# Mutations in a helical minibinder for an RCK N-terminal domain

The chemical problem at this site is to cover a long, largely nonpolar surface, formed by helices and strands, while accommodating the charged and polar side chains scattered across it. The target is an RCK N-terminal domain-containing protein from Acidithiobacillaceae, possibly a single domain of it, and the binder is a 71-residue design with three helices. All structures and binding effects come from computer modelling, and none is measured.

Target sequence: MPLKDHYIIVGDTPLARNSYRQLKDRGQVVRVILLRQPDDTYFQAEDVIIGDASDTDVLNQVQANVAAAVLALRADDSENAFIILATRELQGSAKTVAAVNDSKNLKRVQRVQPDMIIAPQVIGGEVLAMALNGEELSSDAILKMFQGNNQR

Starting binder sequence: DSSKSDKKKVDRILDKNKEIFESAGLDKLYEIFKEILFKILEETSDETDILLKVIIVVNTFPTIKEKFANQ

Predicted structure:
Amino acid sequence: MPLKDHYIIVGDTPLARNSYRQLKDRGQVVRVILLRQPDDTYFQAEDVIIGDASDTDVLNQVQANVAAAVLALRADDSENAFIILATRELQGSAKTVAAVNDSKNLKRVQRVQPDMIIAPQVIGGEVLAMALNGEELSSDAILKMFQGNNQR
Amino acid sequence: DSSKSDKKKVDRILDKNKEIFESAGLDKLYEIFKEILFKILEETSDETDILLKVIIVVNTFPTIKEKFANQ
């Protein structure tokens, strides 16, 4: 079967590893782009490609233009933004997810317009602030934080 | 019906990630996140978007939990 509607994960962070497991457990085809060979066997060897995902030639090797999604999940927020930009240059239909590891970088990552952002420290801080301000925790309020409506 | 299917999907997500979601003393936060998963399934029809939103929620919950534990 040719690659299509597959998931591309970039990075070897705890977030990337957990995302890989989630997708594989749900029967998805996954490719992982790493800068160097991993030290362990967490990722299945056949799923791993070595390269710089901000390089469109590397993204083309994993057929990112026909992927279901590209998840830029490296520890470096600037690298994640470059990966999103490179993915957009392919002008495919893949959904884009960018990690924001340092809350000060949220607006910079938002500028490259990923379809979704995963920013655990930002959401965690906002939920805690809600509670400290005496606001009741609700699923609606927290869901809006994930959707980015309350992040500027 | 879609309501029973959504509940089954949420139960499966919670079961597959029980080590992340189980925490003594944070049952209210767990119930809130269960509601969030249910709302994602209710509000989102695109299968790719569902998977991505679930990944985002599942991977954010531990950080929220840690913030409250450190309070």
């Amino acid at each position: 079967m040719p690659l299509k509607d597959h998931y591309i994960i970039v990075g070897d962070t705890p977030l990337a590893r957990n995302s890989y497991r989630q997708l594989k457990d749900r029967g998805q085809v996954v490719r992982v782009i790493l800068l160097r060979q991993p030290d362990d066997t967490y990722f299945q060897a056949e799923d791993v490609i070595i390269g710089d995902a901000s390089d469109t030639d590397v993204l083309n090797q994993v057929q990112a233009n026909v992927a279901a999604a590209v998840l830029a999940l490296r520890a470096d927020d600037s690298e994640n933004a470059f990966i999103i930009l490179a993915t957009r240059e392919l002008q495919g239909s893949a959904k884009t997810v960018a990690a924001v590891n340092d809350s000060k970088n949220l607006k910079r990552v938002q500028r490259v317009q990923p379809d979704m952002i995963i920013a655990p420290q930002v959401i965690g801080g906002e939920v805690l602030a809600m509670a400290l301000n005496g606001e009741e925790l609700s699923s609606d309020a927290i869901l809006k934080m994930f959707q980015g409506n309350n992040q500027r | 019906d879609s309501s029973k299917s959504d509940k089954k999907k949420v139960d499966r997500i919670l079961d597959k990630n029980k080590e992340i979601f189980e925490s003594a003393g944070l049952d209210k936060l767990y119930e809130i996140f269960k509601e969030i998963l249910f709302k994602i399934l209710e509000e989102t029809s695109d299968e790719t978007d569902i998977l991505l939103k679930v990944i985002i929620v599942v991977n954010t919950f531990p950080t929220i939990k840690e913030k409250f534990a450190n309070q």

Mutations always refer to the binder. Each variant is made from the running best, initially the starting design, and compared with it.

## p.Lys28Tyr + p.Ile32Gln + p.Thr48Asp

This variant is far less likely to bind, by the model, and has no reliable placement on the target. In the running best, Ile32 of helix 2 covers target Leu137, Ser138 and Ser139, Thr48 of helix 3 rests against target Tyr7 and Ala68, and Lys28 is peripheral. Adding polarity or charge at the two packed positions may be costly, but their effects cannot be separated.

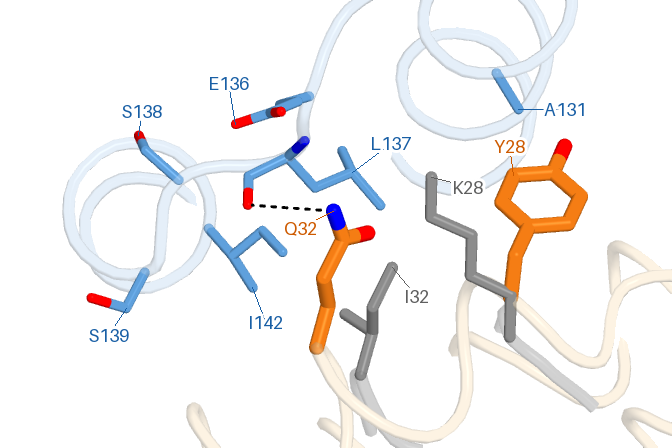
Binder mutations p.Ile32Gln and p.Lys28Tyr near target Glu136, Leu137 and Ser139, with old side chains gray, new ones orange and target residues blue. Only one of the repeated predictions is pictured each time, with dashes for its possible hydrogen bonds; some don't hold up in repeat predictions, and the text doesn't count them.

## p.Ile36Arg + p.Leu51Tyr + p.Leu52Ala

The predicted effect is strongly negative, and the model finds no dependable complex. Leu52 ordinarily sits among target Ala69, Leu71, Lys95, Val97 and Met116, a space that alanine probably cannot fill. Arginine also brings charge to where Ile36 meets target Ile142, and tyrosine adds bulk beside target Arg26 and Gln28. Any of these could contribute.

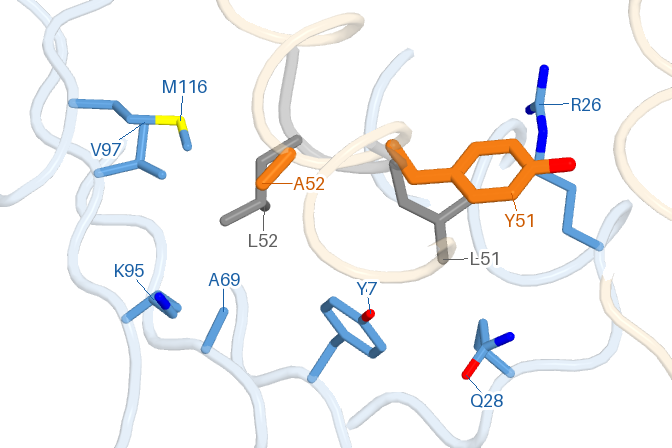
Mutations p.Leu52Ala and p.Leu51Tyr, overlaid on the earlier pose, with target Arg26, Val97 and Met116.

## p.Glu19Asp + p.Ile64Thr

The pair gives a much poorer predicted binder. Glu19 in helix 1 loses its salt bridge to target Arg21, and Ile64 in helix 3 loses its contact with target Val127. Both replacements are smaller and neither keeps a persistent partner, which suggests insufficient reach at one or both positions.

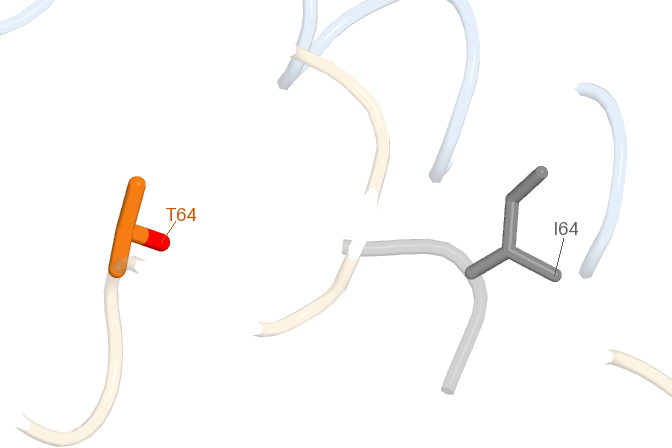
Mutation p.Ile64Thr, with the old binder overlaid on the new pose.

## p.Glu35Asn + p.Asp49Gln

This variant scores below the running best. Glu35 hydrogen-bonds to target Ser139, which the shorter Asn35 only grazes. Gln49 stays against target Met116 but, being neutral, cannot keep the salt bridge from Asp49 to target Lys95. Either lost polar interaction could account for the decline.

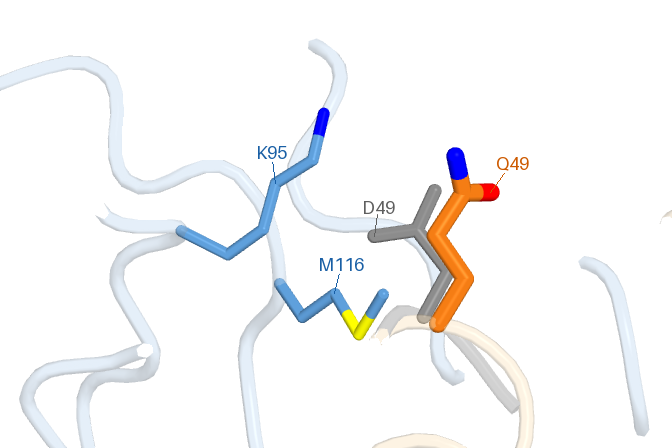
Mutation p.Asp49Gln beside target Lys95 and Met116.

## p.Ile36Gln + p.Ile55Gln + p.Phe68Leu

These mutations are predicted to impair binding severely, leaving the binder's position uncertain. Glutamine replaces hydrocarbon at Ile36, beside target Ile142, and at Ile55, beside target Gln22 and Leu23. Leucine removes the ring with which Phe68 covers target Val127, Leu128 and Ala131. Nonpolar packing is plausibly weakened in several places at once.

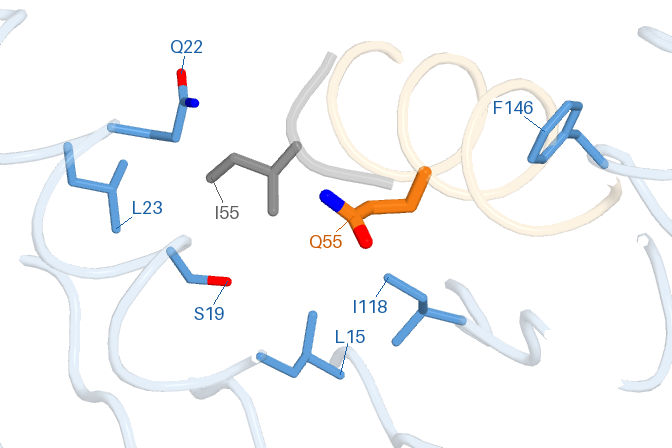
Mutation p.Ile55Gln, overlaid on the earlier pose, with target Ser19, Gln22 and Leu23.

## p.Ser23Lys + p.Ile32Leu + p.Thr63Val

The predicted effect is about neutral, and the running best stays. Leu32 keeps the isoleucine's contacts and also reaches target Ile142. Val63, similar in shape to threonine, remains against target Pro120 and Gln121, so the hydroxyl appears dispensable. Position 23 has no lasting partner with either residue.

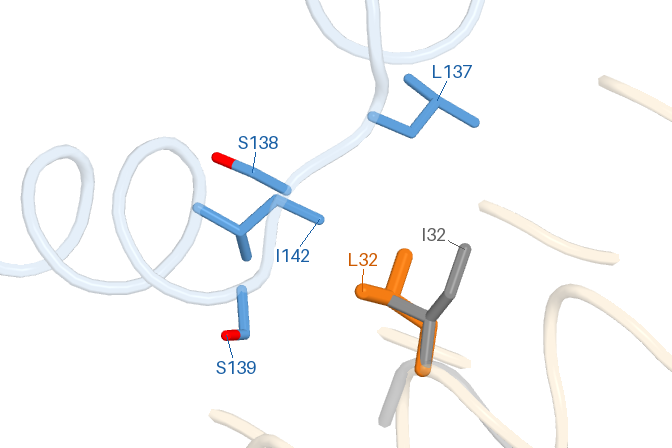
Mutation p.Ile32Leu with target Leu137, Ser138, Ser139 and Ile142.

## p.Ile55Val + p.Val57Trp

This variant scores far below the running best. Val55 keeps target Leu23 but exchanges target Gln22 for Ser19. Trp57 reaches target Ile142 as well as the original partner, Phe146, while binder Phe33 loses that same phenylalanine. The large indole may crowd helix 2, although shortening residue 55 could also matter.

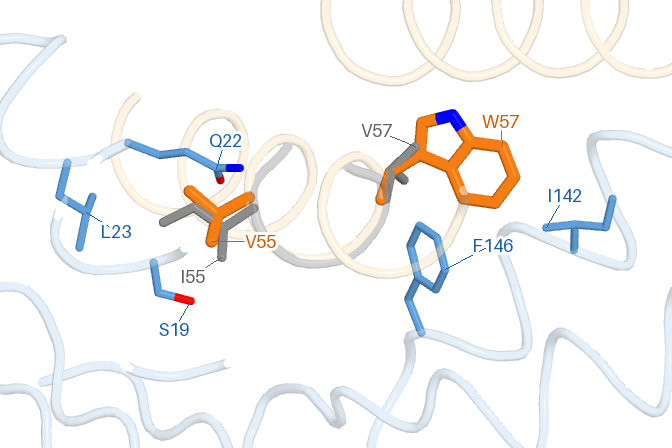
Mutations p.Ile55Val and p.Val57Trp with target Ser19, Leu23, Ile142 and Phe146.

## p.Val54Ile + p.Val57Ile

The result is a poorer predicted binder. The direct contacts offer little explanation: residue 54 still only brushes target Arg26, and residue 57 still meets target Phe146. Contacts shift elsewhere, with binder Thr60 leaving target Pro120, so the extra bulk may disturb how helix 3 is seated.

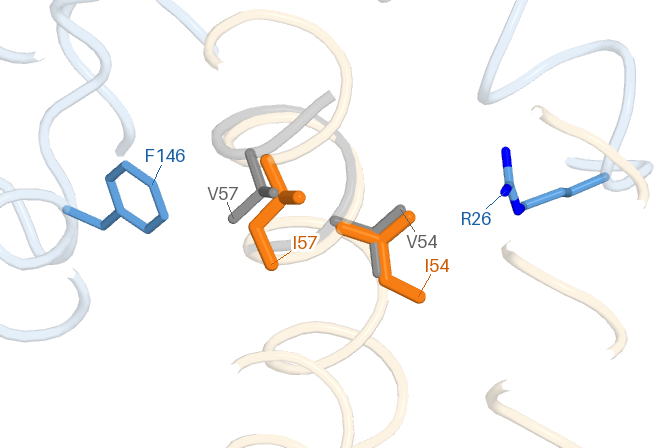
Mutations p.Val57Ile and p.Val54Ile with target Phe146 and Arg26.

## p.Thr48Ile + p.Phe68Asn

By the model, this variant is much less likely to bind. Ile48 keeps target Ala68 but trades target Tyr7 for Lys95. At the other end of helix 3, Asn68 retains target Leu128 and gives up Val127 and Ala131. A small amide seems ill suited to that nonpolar patch, though the change at 48 may share the cost.

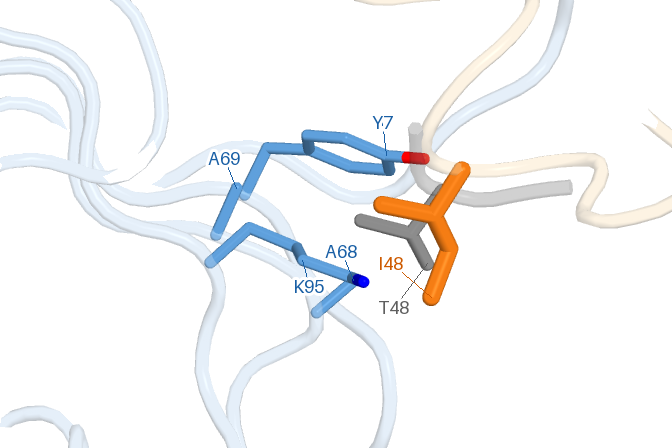
Mutation p.Thr48Ile among target Tyr7, Ala68 and Lys95.

## p.Asn17Leu + p.Lys53Leu

The predicted effect is negative. Leucine cannot reproduce the hydrogen bond from Asn17 to target Gln22, and it finds no other stable partner. Leu53 lies against target Met116, as the lysine does. The added hydrophobicity thus appears to bring little in return for the lost polar contact.

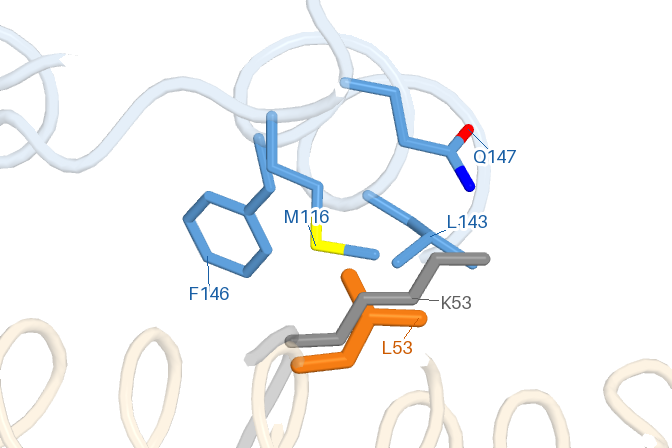
Mutation p.Lys53Leu near target Met116 and Phe146.

## p.Lys28Gly + p.Thr48Trp + p.Asn59Phe

This combination is predicted to impair binding greatly, and no trustworthy arrangement emerges. Asn59 normally touches target Leu15 and hydrogen-bonds to target Asn18, a bond that phenylalanine cannot make. Tryptophan may be too large beside target Tyr7 and Ala68, and glycine may destabilize helix 2.

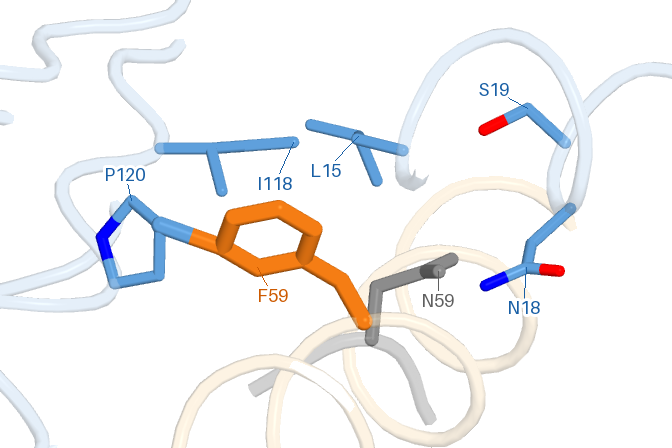
Mutation p.Asn59Phe with target Leu15, Asn18 and Ser19.

## p.Asp49Phe + p.Ile56Asp

The variant is a far poorer predicted binder, with no well-defined binding mode. Phenylalanine removes the charge that pairs Asp49 with target Lys95. Aspartate introduces one where Ile56 nestles among target Met116, Ile118 and Phe146. Burying a carboxylate without a partner is generally expensive and is a plausible cause.

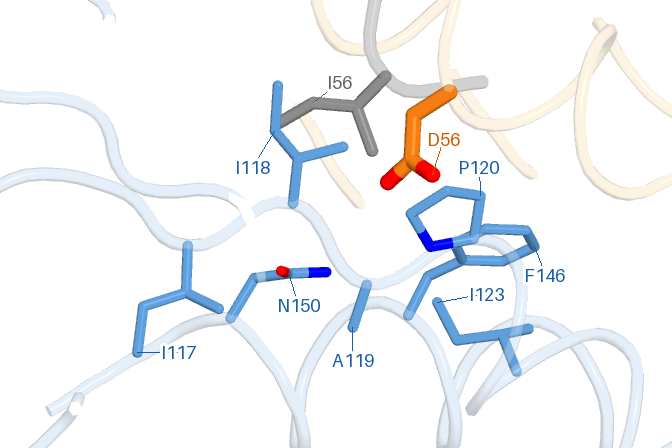
Mutation p.Ile56Asp near target Ile118, Ile123 and Phe146.

## p.Phe33Asn + p.Ile40Thr

The predicted effect is large and negative, and the model cannot place the binder with confidence. Phe33 ordinarily lies against target Ile142 and Phe146, whereas Ile40 only skims target Leu143. Both mutations make helix 2 more polar, which may weaken the interface or the binder's own core.

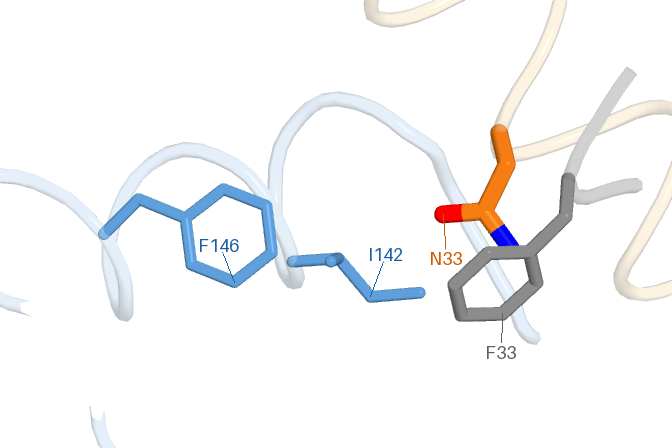
Mutation p.Phe33Asn beside target Ile142 and Phe146.

## p.Lys16Val + p.Phe68Tyr

This variant scores about level with the running best and is not retained. Val16 gives up the lysine's marginal contact with target Arg21. Tyr68 moves from target Val127, Leu128 and Ala131 to Leu137, while binder Lys28 gains a salt bridge to target Glu136 and Lys67 loses its hydrogen bond to target Gln121. Gains and losses may offset each other.

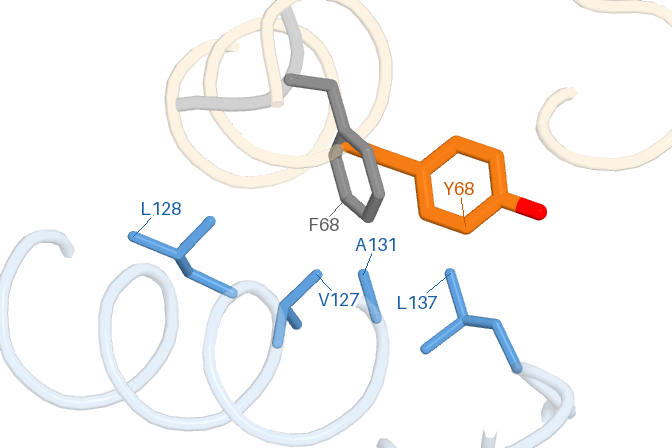
Mutation p.Phe68Tyr with target Val127, Leu128, Ala131 and Leu137.

## p.Ile13Gln + p.Ile40Tyr

The model finds this variant far less likely to bind. Residue 13 remains at the fringe of target Arg26. Tyr40 engages target Leu143 and Phe146 more fully than isoleucine does, but binder Ile55 and Thr60 lose target Gln22 and Pro120, respectively. The ring may displace helix 3, or Gln13 may loosen the binder's fold.

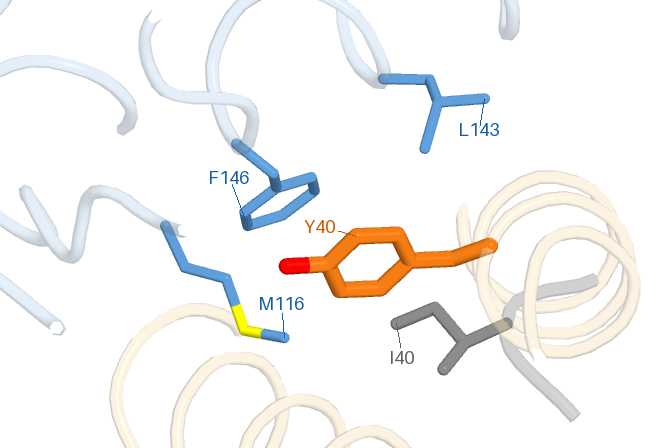
Mutation p.Ile40Tyr with target Met116, Leu143 and Phe146.

## p.Ser2Ile + p.Thr63Ala + p.Phe68Tyr

This variant is a better predicted binder and becomes the running best, with all three mutations carried forward. Residue 2 stays clear of the target. Ala63 keeps target Pro120 and Gln121 with a smaller side chain, and Tyr68 keeps target Leu128 while exchanging Val127 and Ala131 for Leu132. Binder Leu26 and Leu29 now meet target Leu128 and Val127, and Asn59 gains a hydrogen bond to target Ser19.

Alanine may let the helices settle more favorably. Tyr68 brings no net gain alongside Val16, so its value may depend on context, and no single mutation can be credited.

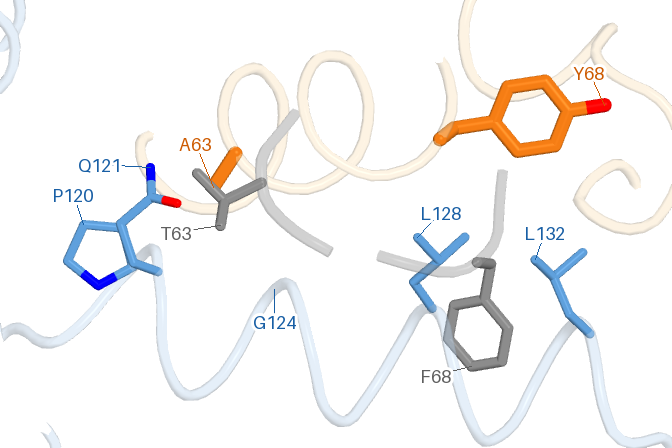
Mutations p.Phe68Tyr and p.Thr63Ala with target Pro120, Gln121, Leu128 and Leu132, the old binder overlaid on the new pose.

## p.Leu51Glu + p.Ile56Asn

Predicted binding is essentially unchanged, and neither mutation is kept. Glu51 preserves the leucine's contacts with target Tyr7, Leu23 and Gln28, and adds a salt bridge to target Arg26 and a hydrogen bond to Gln28. Asn56 stays among target Met116, Ile118 and Phe146 and hydrogen-bonds to the backbone of target Ile117. Polar groups seem tolerable here when they find partners. Unlike the earlier aspartate, asparagine is uncharged and can donate a hydrogen bond.

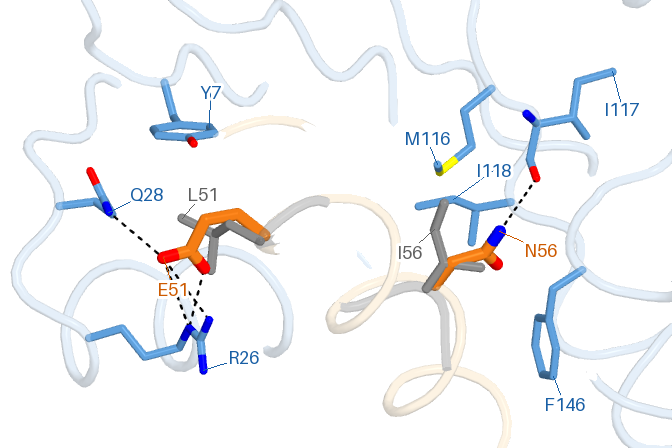
Mutations p.Leu51Glu and p.Ile56Asn with target Arg26, Gln28, Ile117 and Phe146.

## p.Ile32Lys + p.Ile36Val

This pair scores far below the running best. Lys32 gives up the isoleucine's packing along target Leu137, Ser138 and Ser139, keeping only a glancing contact with Leu137. Val36 still meets target Ser139 and Ile142, but neighboring binder Glu35 loses its hydrogen bond to Ser139. Since a variant with Leu32 is tolerated and one with Gln32 is not, position 32 probably needs hydrocarbon, though the smaller Val36 may contribute.

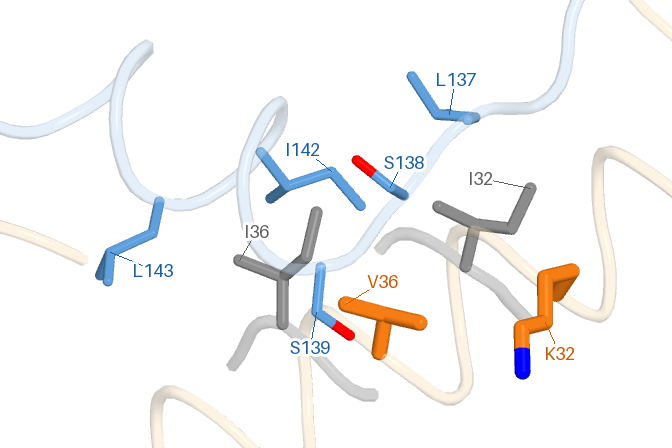
Mutations p.Ile36Val and p.Ile32Lys with target Leu137, Ser139 and Ile142.

## p.Lys9Trp + p.Lys67Met

These mutations are predicted to improve binding, and both enter the running best. Lys9 has no consistent target partner, whereas Trp9 lies against target Arg26 and hydrogen-bonds to target Gln22. Nearby, binder Ser5 gains hydrogen bonds to Arg26, and Asp6 gains a salt bridge to it. Met67 remains against target Gln121 and Gly125 but loses the lysine's hydrogen bond to Gln121.

An indole suits the flat, cationic group of arginine, and removing a lysine may ease repulsion from it. The new helix 1 contacts are a plausible source of the gain, but neither mutation is tested alone.

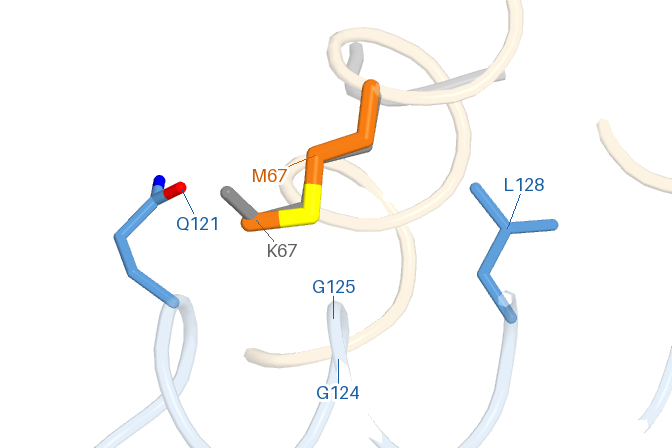
Mutation p.Lys67Met with target Gln121, Gly124, Gly125 and Leu128.

## The final design and the target's preferences

The best design overall carries p.Ser2Ile + p.Lys9Trp + p.Thr63Ala + p.Lys67Met + p.Phe68Tyr. It is a far better predicted binder than the start, and its interface is modelled with confidence.

Final binder sequence: DISKSDKKWVDRILDKNKEIFESAGLDKLYEIFKEILFKILEETSDETDILLKVIIVVNTFPAIKEMYANQ

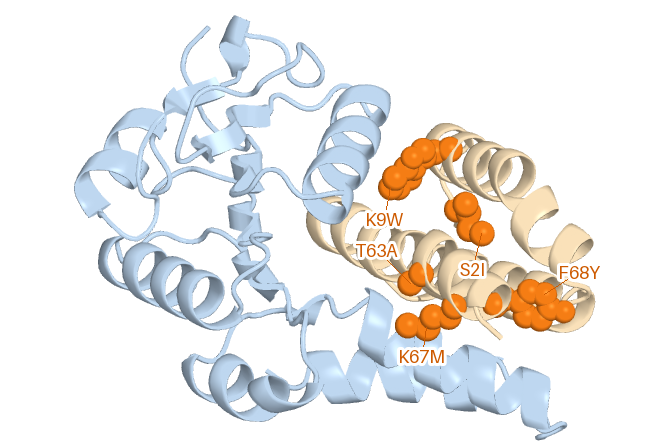
The final complex, with the target pale blue, the binder pale orange and side chains that differ from the start as orange spheres.

Because every variant combines mutations, preferences at single positions are inferences. The predictions favor a largely nonpolar face on helices 2 and 3. Binder Leu52 and Ile56 cover the target strands around Val97, Met116 and Ile118, with Ile55 against target Leu23 and a compact Val57 against target Phe146. Helix 2 appears to need isoleucine or leucine at 32, and to suit Phe33 and Ile36, along the target stretch from Leu137 to Phe146. Toward the end of helix 3, the favored residues are a small Ala63, nonpolar Ile64 and Met67, and an aromatic ring at 68 near target Leu128.

The model also favors polar groups with matching partners: binder Asp49 with target Lys95, Glu35 with target Ser139, and Asn59 with target Asn18 and Ser19. Target Arg26 is met by Trp9 and nearby acidic residues. The predictions argue against unpaired charges in nonpolar patches, against shrinking residues 36, 52, 55 or 64, and against adding large rings at 40, 48, 57 or 59, even where they reach more of the target.